# Substitutions in a minibinder against a Burkholderiales HPt domain

The target is an HPt domain-containing protein from Burkholderiales.

Target sequence: MPTDYSPGHAPIYLDPARALEQIGDSTALHEMLDMLQTALDRDIPQIFQCLAAHDVSAANRLLHSLKGFIPIFCVDALCDHVAQVEQLSKSGSAAEVETAYALLSPKLVQLQTEIDAHLG

Starting binder sequence: SARLRRQLRRLFRAFMAQLRGDGPTAREIMAPYTEEEADELEEYLERNPKAGSFLLRFFRRLRRLARQ

Predicted structure:
């Protein structure tokens, strides 16, 4: 017997209860999530563009930014994956980093969906 | 409170800007805070230790740098 017909609506990567507990104000959380969504909308395609242009240093800078701010909002598994790709981008070739980032980016896109659902 | 919410929003915006290598200096970020407001925000961040590992370290660094 199914226990919930909305499993795709439950967050996989976003942890809003943990973030709210830390921030302590639902209005502030929503404003910060809106800023996060704006950053993701820009950064997700930009990282691909940097790697396609072989500008690994620019890709690393954007990945470093993501590594720094998503732990406020996201489960450890996503934060660890971002950190792994960021570490690779310090010394890896554009092709190596692009391959690794292609595994990460769908999770970041899913996070965008979860933020949208949380903000309504 | 509305003041605390504005301070958190400003702090987070500054955090994101600094991670990209952009944005205002520590003195510019800290200029609007009185010491009491800065203490209040720091204490708030300390009460939530999981959140505090990033934002608290950032805020403490800003306060240290702004005094230089």
């Amino acid at each position: 017997m199914p226990t919930d017909y909305s499993p795709g609506h439950a967050p996989i990567y976003l942890d809003p209860a943990r973030a709210l507990e830390q921030i302590g104000d639902s209005t502030a959380l929503h404003e910060m999530l809106d800023m996060l969504q704006t950053a993701l909308d820009r950064d997700i395609p930009q990282i691909f563009q940097c790697l396609a242009a072989h500008d690994v240093s620019a890709a690393n800078r954007l990945l470093h930014s993501l590594k720094g701010f998503i732990p406020i909002f996201c489960v450890d598994a996503l934060c660890d994956h971002v950190a792994q790709v960021e570490q690779l981008s310090k010394s890896g070739s554009a092709a190596e980093v692009e391959t690794a980032y292609a595994l990460l980016s769908p999770k970041l896109v899913q996070l965008q969906t979860e933020i949208d659902a949380h903000l309504g | 409170s509305a003041r605390l919410r504005r301070q958190l929003r400003r702090l987070f915006r500054a955090f994101m800007a600094q991670l990209r290598g952009d944005g205002p200096t520590a003195r510019e970020i800290m200029a609007p805070y009185t010491e009491e407001e800065a203490d209040e925000l720091e204490e708030y961040l300390e009460r939530n230790p999981k959140a505090g590992s990033f934002l608290l370290r950032f805020f403490r660094r800003l306060r240290r740098l702004a005094r230089q």

All structures and binding effects here are inferred by computation, not observed in experiments.

## Round 1: F12Y/F15M

Both substitutions sit in binder helix 1. Phe12 rests against the target's Met32, Met35, Phe69, Ile72 and Phe73, and Phe15 against its Gly68 and Phe69. The variant scores below its parent, the starting design, and cannot be placed reliably on the target. A hydroxyl may suit that greasy patch poorly, but losing the ring at position 15 could also be responsible.

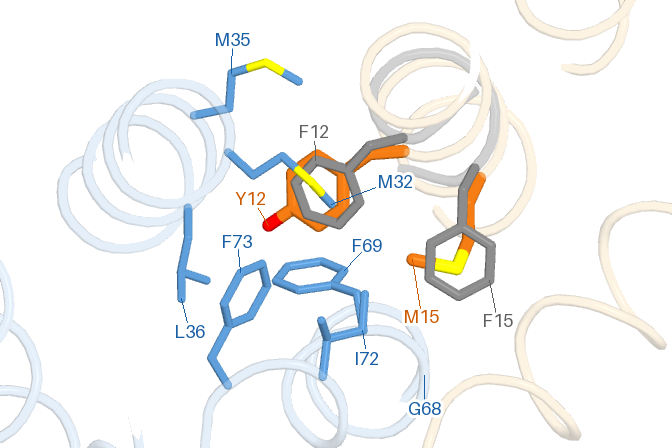
F12Y/F15M, with old side chains in gray, new ones in orange and target residues, including Met32, Phe69 and Ile72, in blue. Each close-up shows one of several predicted models, with close polar atoms joined by dashes; the text counts only contacts that most of the models share.

## Round 2: R5S/L8V/R9H/A51P

In helix 1, Arg5 meets target Thr27 and Ala28, Arg9 meets target Met35, and both form salt bridges with target Glu31. Leu8 grazes target Ala28, while loop residue Ala51 touches target Gln22. The combination is computed to be unfavorable. With no dependable model of the complex, the lost arginine contacts are only one possible cause.

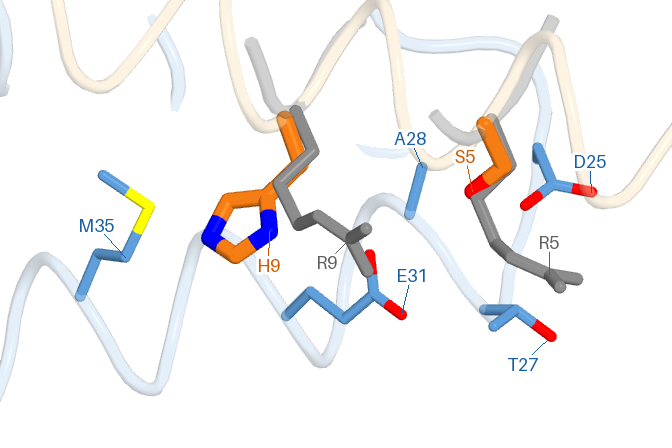
R5S and R9H beside target Thr27, Ala28, Glu31 and Met35.

## Round 3: N48R

Asn48, in a binder loop, only brushes target Glu21 and Gln22. The substitution is predicted to boost binding, and this variant becomes the parent.

Arg48 lies against target Gln22 and Gly24, probably helped by its longer reach. Binder Pro49 gains contact with target Glu21, and binder Phe15 with target Ile72. Binder Arg5 moves toward target Asp25, giving up Ala28 and the Glu31 salt bridge, so that bridge appears dispensable.

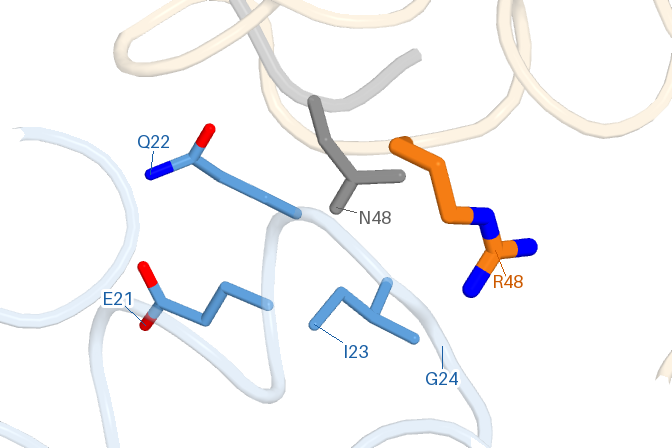
N48R with target Glu21, Gln22, Ile23 and Gly24.

## Round 4: L8A/F12L/R13S/P49G

Leu8 skims target Ile23, Ala28 and Met32, and Phe12 occupies the hydrophobic patch. Arg13 leans on target Met35, and loop residue Pro49 on target Glu21. The result is a far poorer predicted binder, with no trustworthy bound arrangement. Every side chain shrinks, which could cost packing, but this round cannot separate their effects.

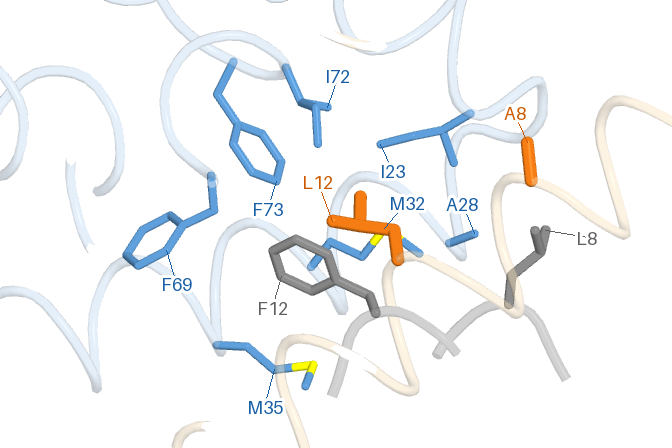
F12L and L8A among target Ile23, Ala28, Met32, Met35 and Phe73.

## Round 5: L8I/F12N/R13S/F15Y

These helix 1 substitutions alter the lightly engaged Leu8, Phe12 in its patch, Arg13 on target Met35, and Phe15 on target Phe69 and Ile72. The variant scores far below the parent, and its placement is uncertain. A small polar asparagine among methionines and aromatic rings is a plausible culprit, though it is not tested alone.

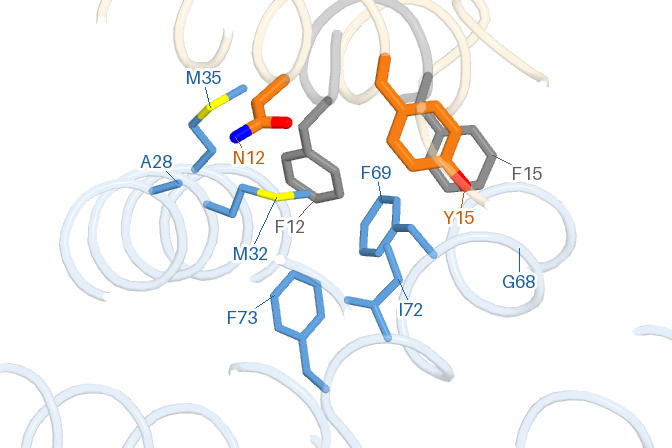
F12N and F15Y with target Met32, Met35, Phe69, Ile72 and Phe73.

## Round 6: P49G

Here only Pro49, the loop residue touching target Glu21, is replaced. Glycine is predicted to diminish binding sharply, and no clear binding mode emerges. Proline restricts the backbone whereas glycine frees it, so the loop may lose its shape along with a contact. This substitution could account for much of the loss in round 4.

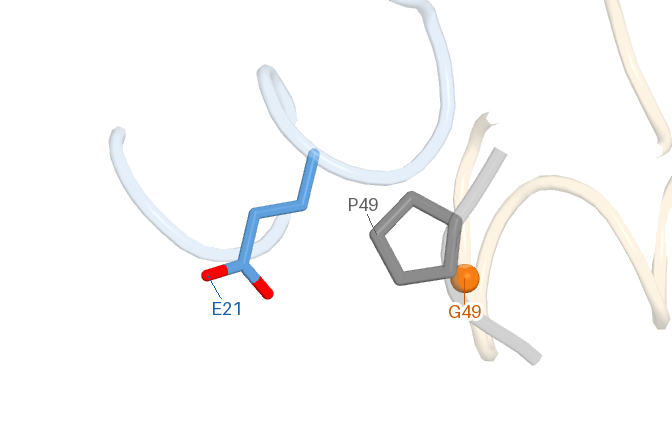
P49G near target Glu21, with the variant laid onto the parent's pose.

## Round 7: L19Q/G52A

Leu19 in helix 1 covers target Ser65, Gly68 and Phe69, and loop residue Gly52 just reaches target Gln22. This pair scores below the parent.

Gln19 keeps only Ser65, and Ala52 remains marginal. Binder Arg48 loses target Gly24, while binder Arg5 regains target Ala28. The cost could come from thinner packing at position 19 or from a loop that prefers glycine.

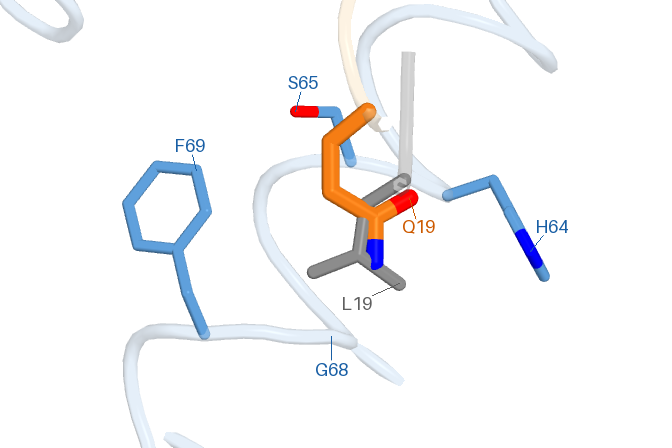
L19Q with target His64, Ser65, Gly68 and Phe69.

## Round 8: F54H

Phe54, in binder helix 4, sits against target Pro71 and Ile72. Histidine here is computed to be unfavorable. It retains Pro71 but loses Ile72, suggesting that the smaller, more polar ring gives up hydrophobic contact and adds nothing in return.

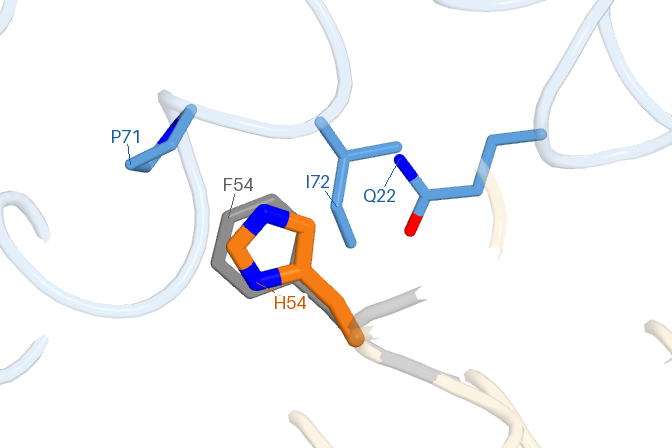
F54H beside target Gln22, Pro71 and Ile72.

## Round 9: L19E

Binder Leu19, lying over target Ser65, Gly68 and Phe69, becomes glutamate. That makes a poorer predicted binder, whose contacts cannot be assigned with confidence. Pressing a carboxylate onto this uncharged surface probably strips away water without compensation.

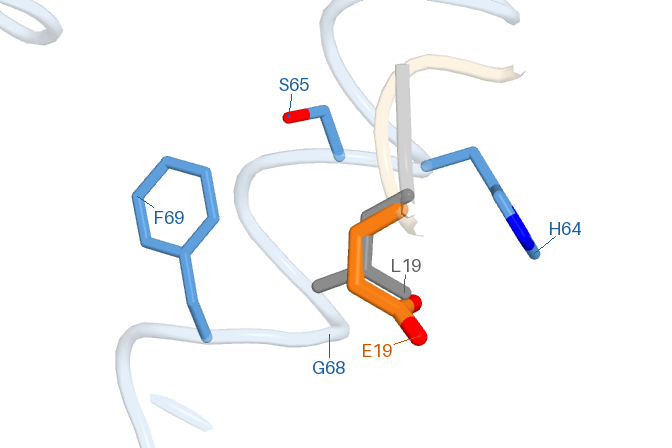
L19E with target His64, Ser65, Gly68 and Phe69.

## Round 10: R9V

Arg9 in helix 1 touches target Glu31 and Met35 and pairs with the glutamate's charge. The valine variant scores above the parent and replaces it.

Val9 nestles against target Ala28 and Glu31, and binder Arg5 also picks up Ala28. Binder Lys50 ends up near target Arg18, a possible repulsion. A compact nonpolar side chain seems to fit here well enough to outweigh a salt bridge, which is often worth little when exposed to water.

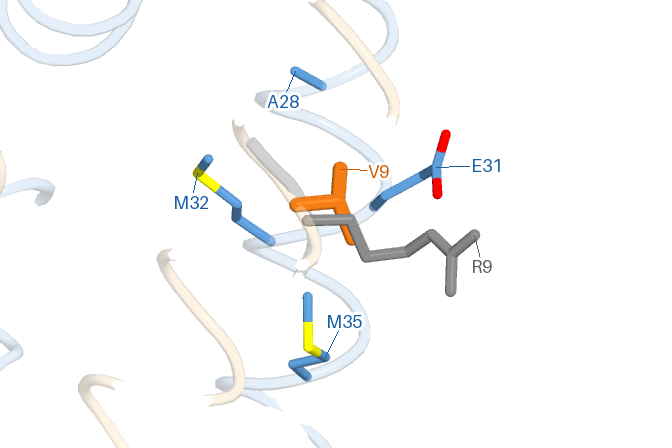
R9V facing target Ala28, Glu31, Met32 and Met35.

## Round 11: V9R/A17R/Q18F/R48D

Val9 contacts target Ala28 and Glu31, and loop residue Arg48 contacts target Gln22. Ala17 and Gln18 in binder helix 1 have no consistent partners. The set is computed to be strongly unfavorable, leaving the complex poorly defined. It removes both substitutions adopted so far, which likely contributes, and Asp48 might also repel target Glu21.

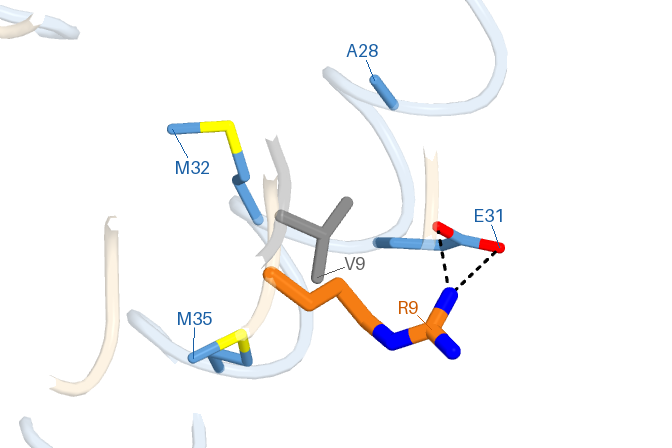
V9R facing target Ala28, Glu31, Met32 and Met35.

## Round 12: L19Q/F54K

Leu19 covers target Ser65, Gly68 and Phe69, while Phe54 meets target Pro71 and Ile72. Together the substitutions are predicted to boost binding, and both are carried forward.

Gln19 touches Ser65 and Phe69. Lys54 runs along Gly68 and Pro71 and hydrogen-bonds to the Gly68 backbone, an interaction His54 lacked. That may repay the lost ring, but L19Q was also part of the unfavorable pair in round 7, and neither substitution is tested alone.

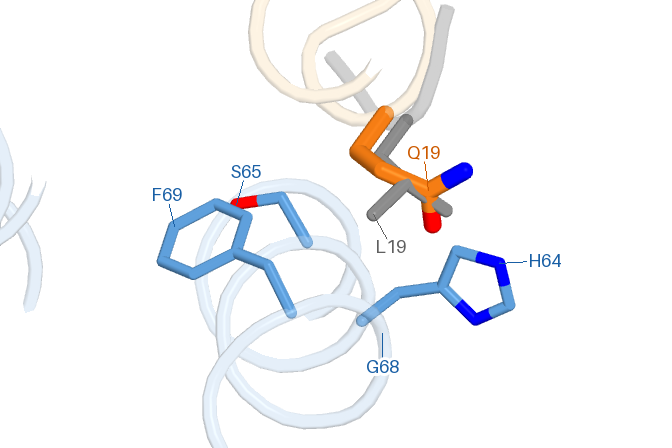
L19Q alongside target His64, Ser65, Gly68 and Phe69.

## Round 13: R20H/L55V

Arg20 in helix 1 forms a salt bridge with target Asp43 while lying against the like-charged target Arg42. Leu55 in helix 4 touches target Ile72. The variant is a much poorer predicted binder.

His20 hydrogen-bonds to Asp43 and Val55 still reaches Ile72, but binder Phe15 loses target Gly68. The missing charge pair, the shorter side chain at 55, or both may outweigh any relief from repulsion.

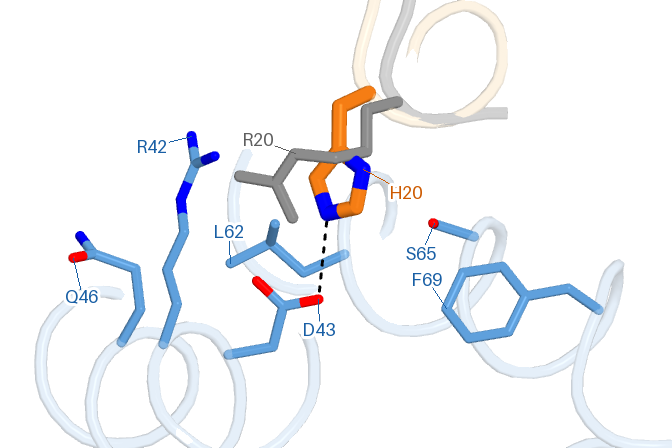
R20H with target Arg42, Asp43, Gln46 and Phe69.

## Round 14: R13L

Arg13 in helix 1 rests on target Met35. With leucine, the design scores far below the parent and has no reliable docked position. The contacts do not explain this, since leucine ought to suit a methionine neighbor. Rounds 4 and 5, both large losses, also removed this arginine.

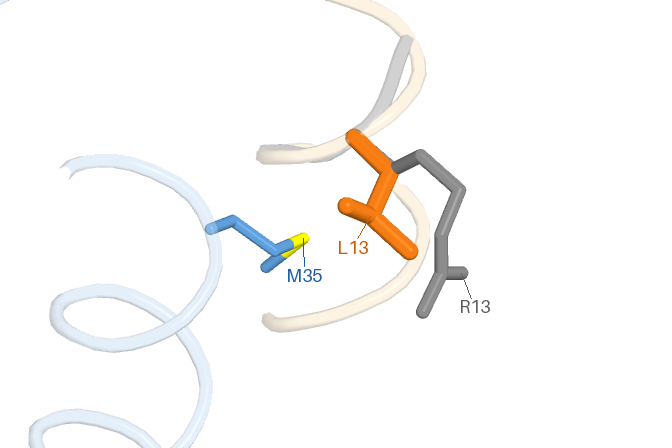
R13L near target Met35, with the variant superimposed on the parent's pose.

## Round 15: F15Y

Phe15 in helix 1 lies over target Gly68 and Phe69. Adding a hydroxyl is predicted to diminish binding.

Tyr15 hydrogen-bonds to the Gly68 backbone and touches target Ile72 in place of Phe69, which binder Arg20 now contacts. Binder Lys54 loses its own bond to Gly68, so the tyrosine may merely trade one hydrogen bond for another while shifting the ring.

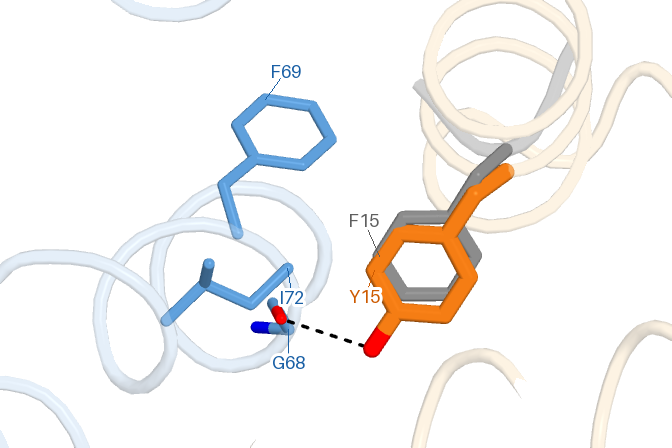
F15Y with target Gly68, Phe69 and Ile72.

## Round 16: L4R/F15Y/I29V/K50P

Leu4 in helix 1 and Ile29 in helix 2 make no lasting target contact. Phe15 covers target Gly68 and Phe69, and loop residue Lys50 sits near target Arg18. This combination scores above the parent and is kept.

Tyr15 again takes over the Gly68 hydrogen bond from binder Lys54, but now touches both target Phe69 and Ile72. Binder Leu8 settles onto target Ala28, while Arg4, Val29 and Pro50 have no persistent target partners. Because F15Y alone is unfavorable, the gain apparently depends on at least one companion. K50P is a candidate, as it removes a like-charge pairing and may stiffen the loop.

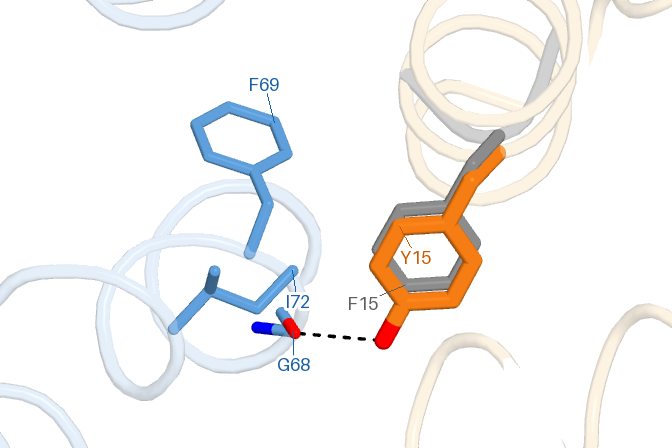
F15Y against target Gly68, Phe69 and Ile72.

## The final design and what the target wants

The best design carries L4R/R9V/F15Y/L19Q/I29V/N48R/K50P/F54K and is a far better predicted binder than the start.

Final sequence: SARRRRQLVRLFRAYMAQQRGDGPTAREVMAPYTEEEADELEEYLERRPPAGSKLLRFFRRLRRLARQ

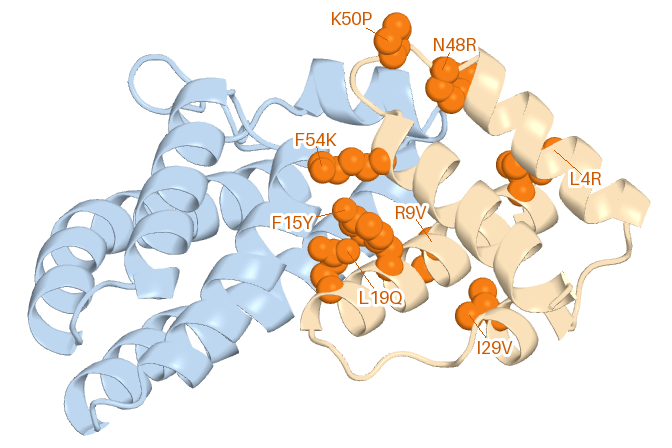
The final complex, with the target in pale blue, the binder in pale orange and side chains that differ from the start as orange spheres.

The predictions favor a hydrophobic center on binder helix 1, with Phe12 and Met16 on the target patch formed by Met32, Met35, Phe69, Ile72 and Phe73, and an aromatic ring at 15 over target Gly68. Every variant lacking Phe12 fares worse, though always with other changes, and Met16 is never varied. Tyrosine at 15 is favored only with its round 16 companions.

Around that center, the models prefer compact valine at 9 near target Ala28, arginine at 13 by target Met35, and glutamine at 19 when paired with lysine at 54. They also favor keeping Arg20 opposite target Asp43 together with Leu55 on target Ile72. Along the target's Glu21 to Ile23 stretch, the binder's Tyr44 and Arg48 supply hydrogen bonds to the backbone, and its Pro49 probably holds the loop in shape.

The clearest things to avoid, each computed to be unfavorable alone, are glycine at 49, leucine at 13, glutamate at 19 and histidine at 54, with the first two costing most.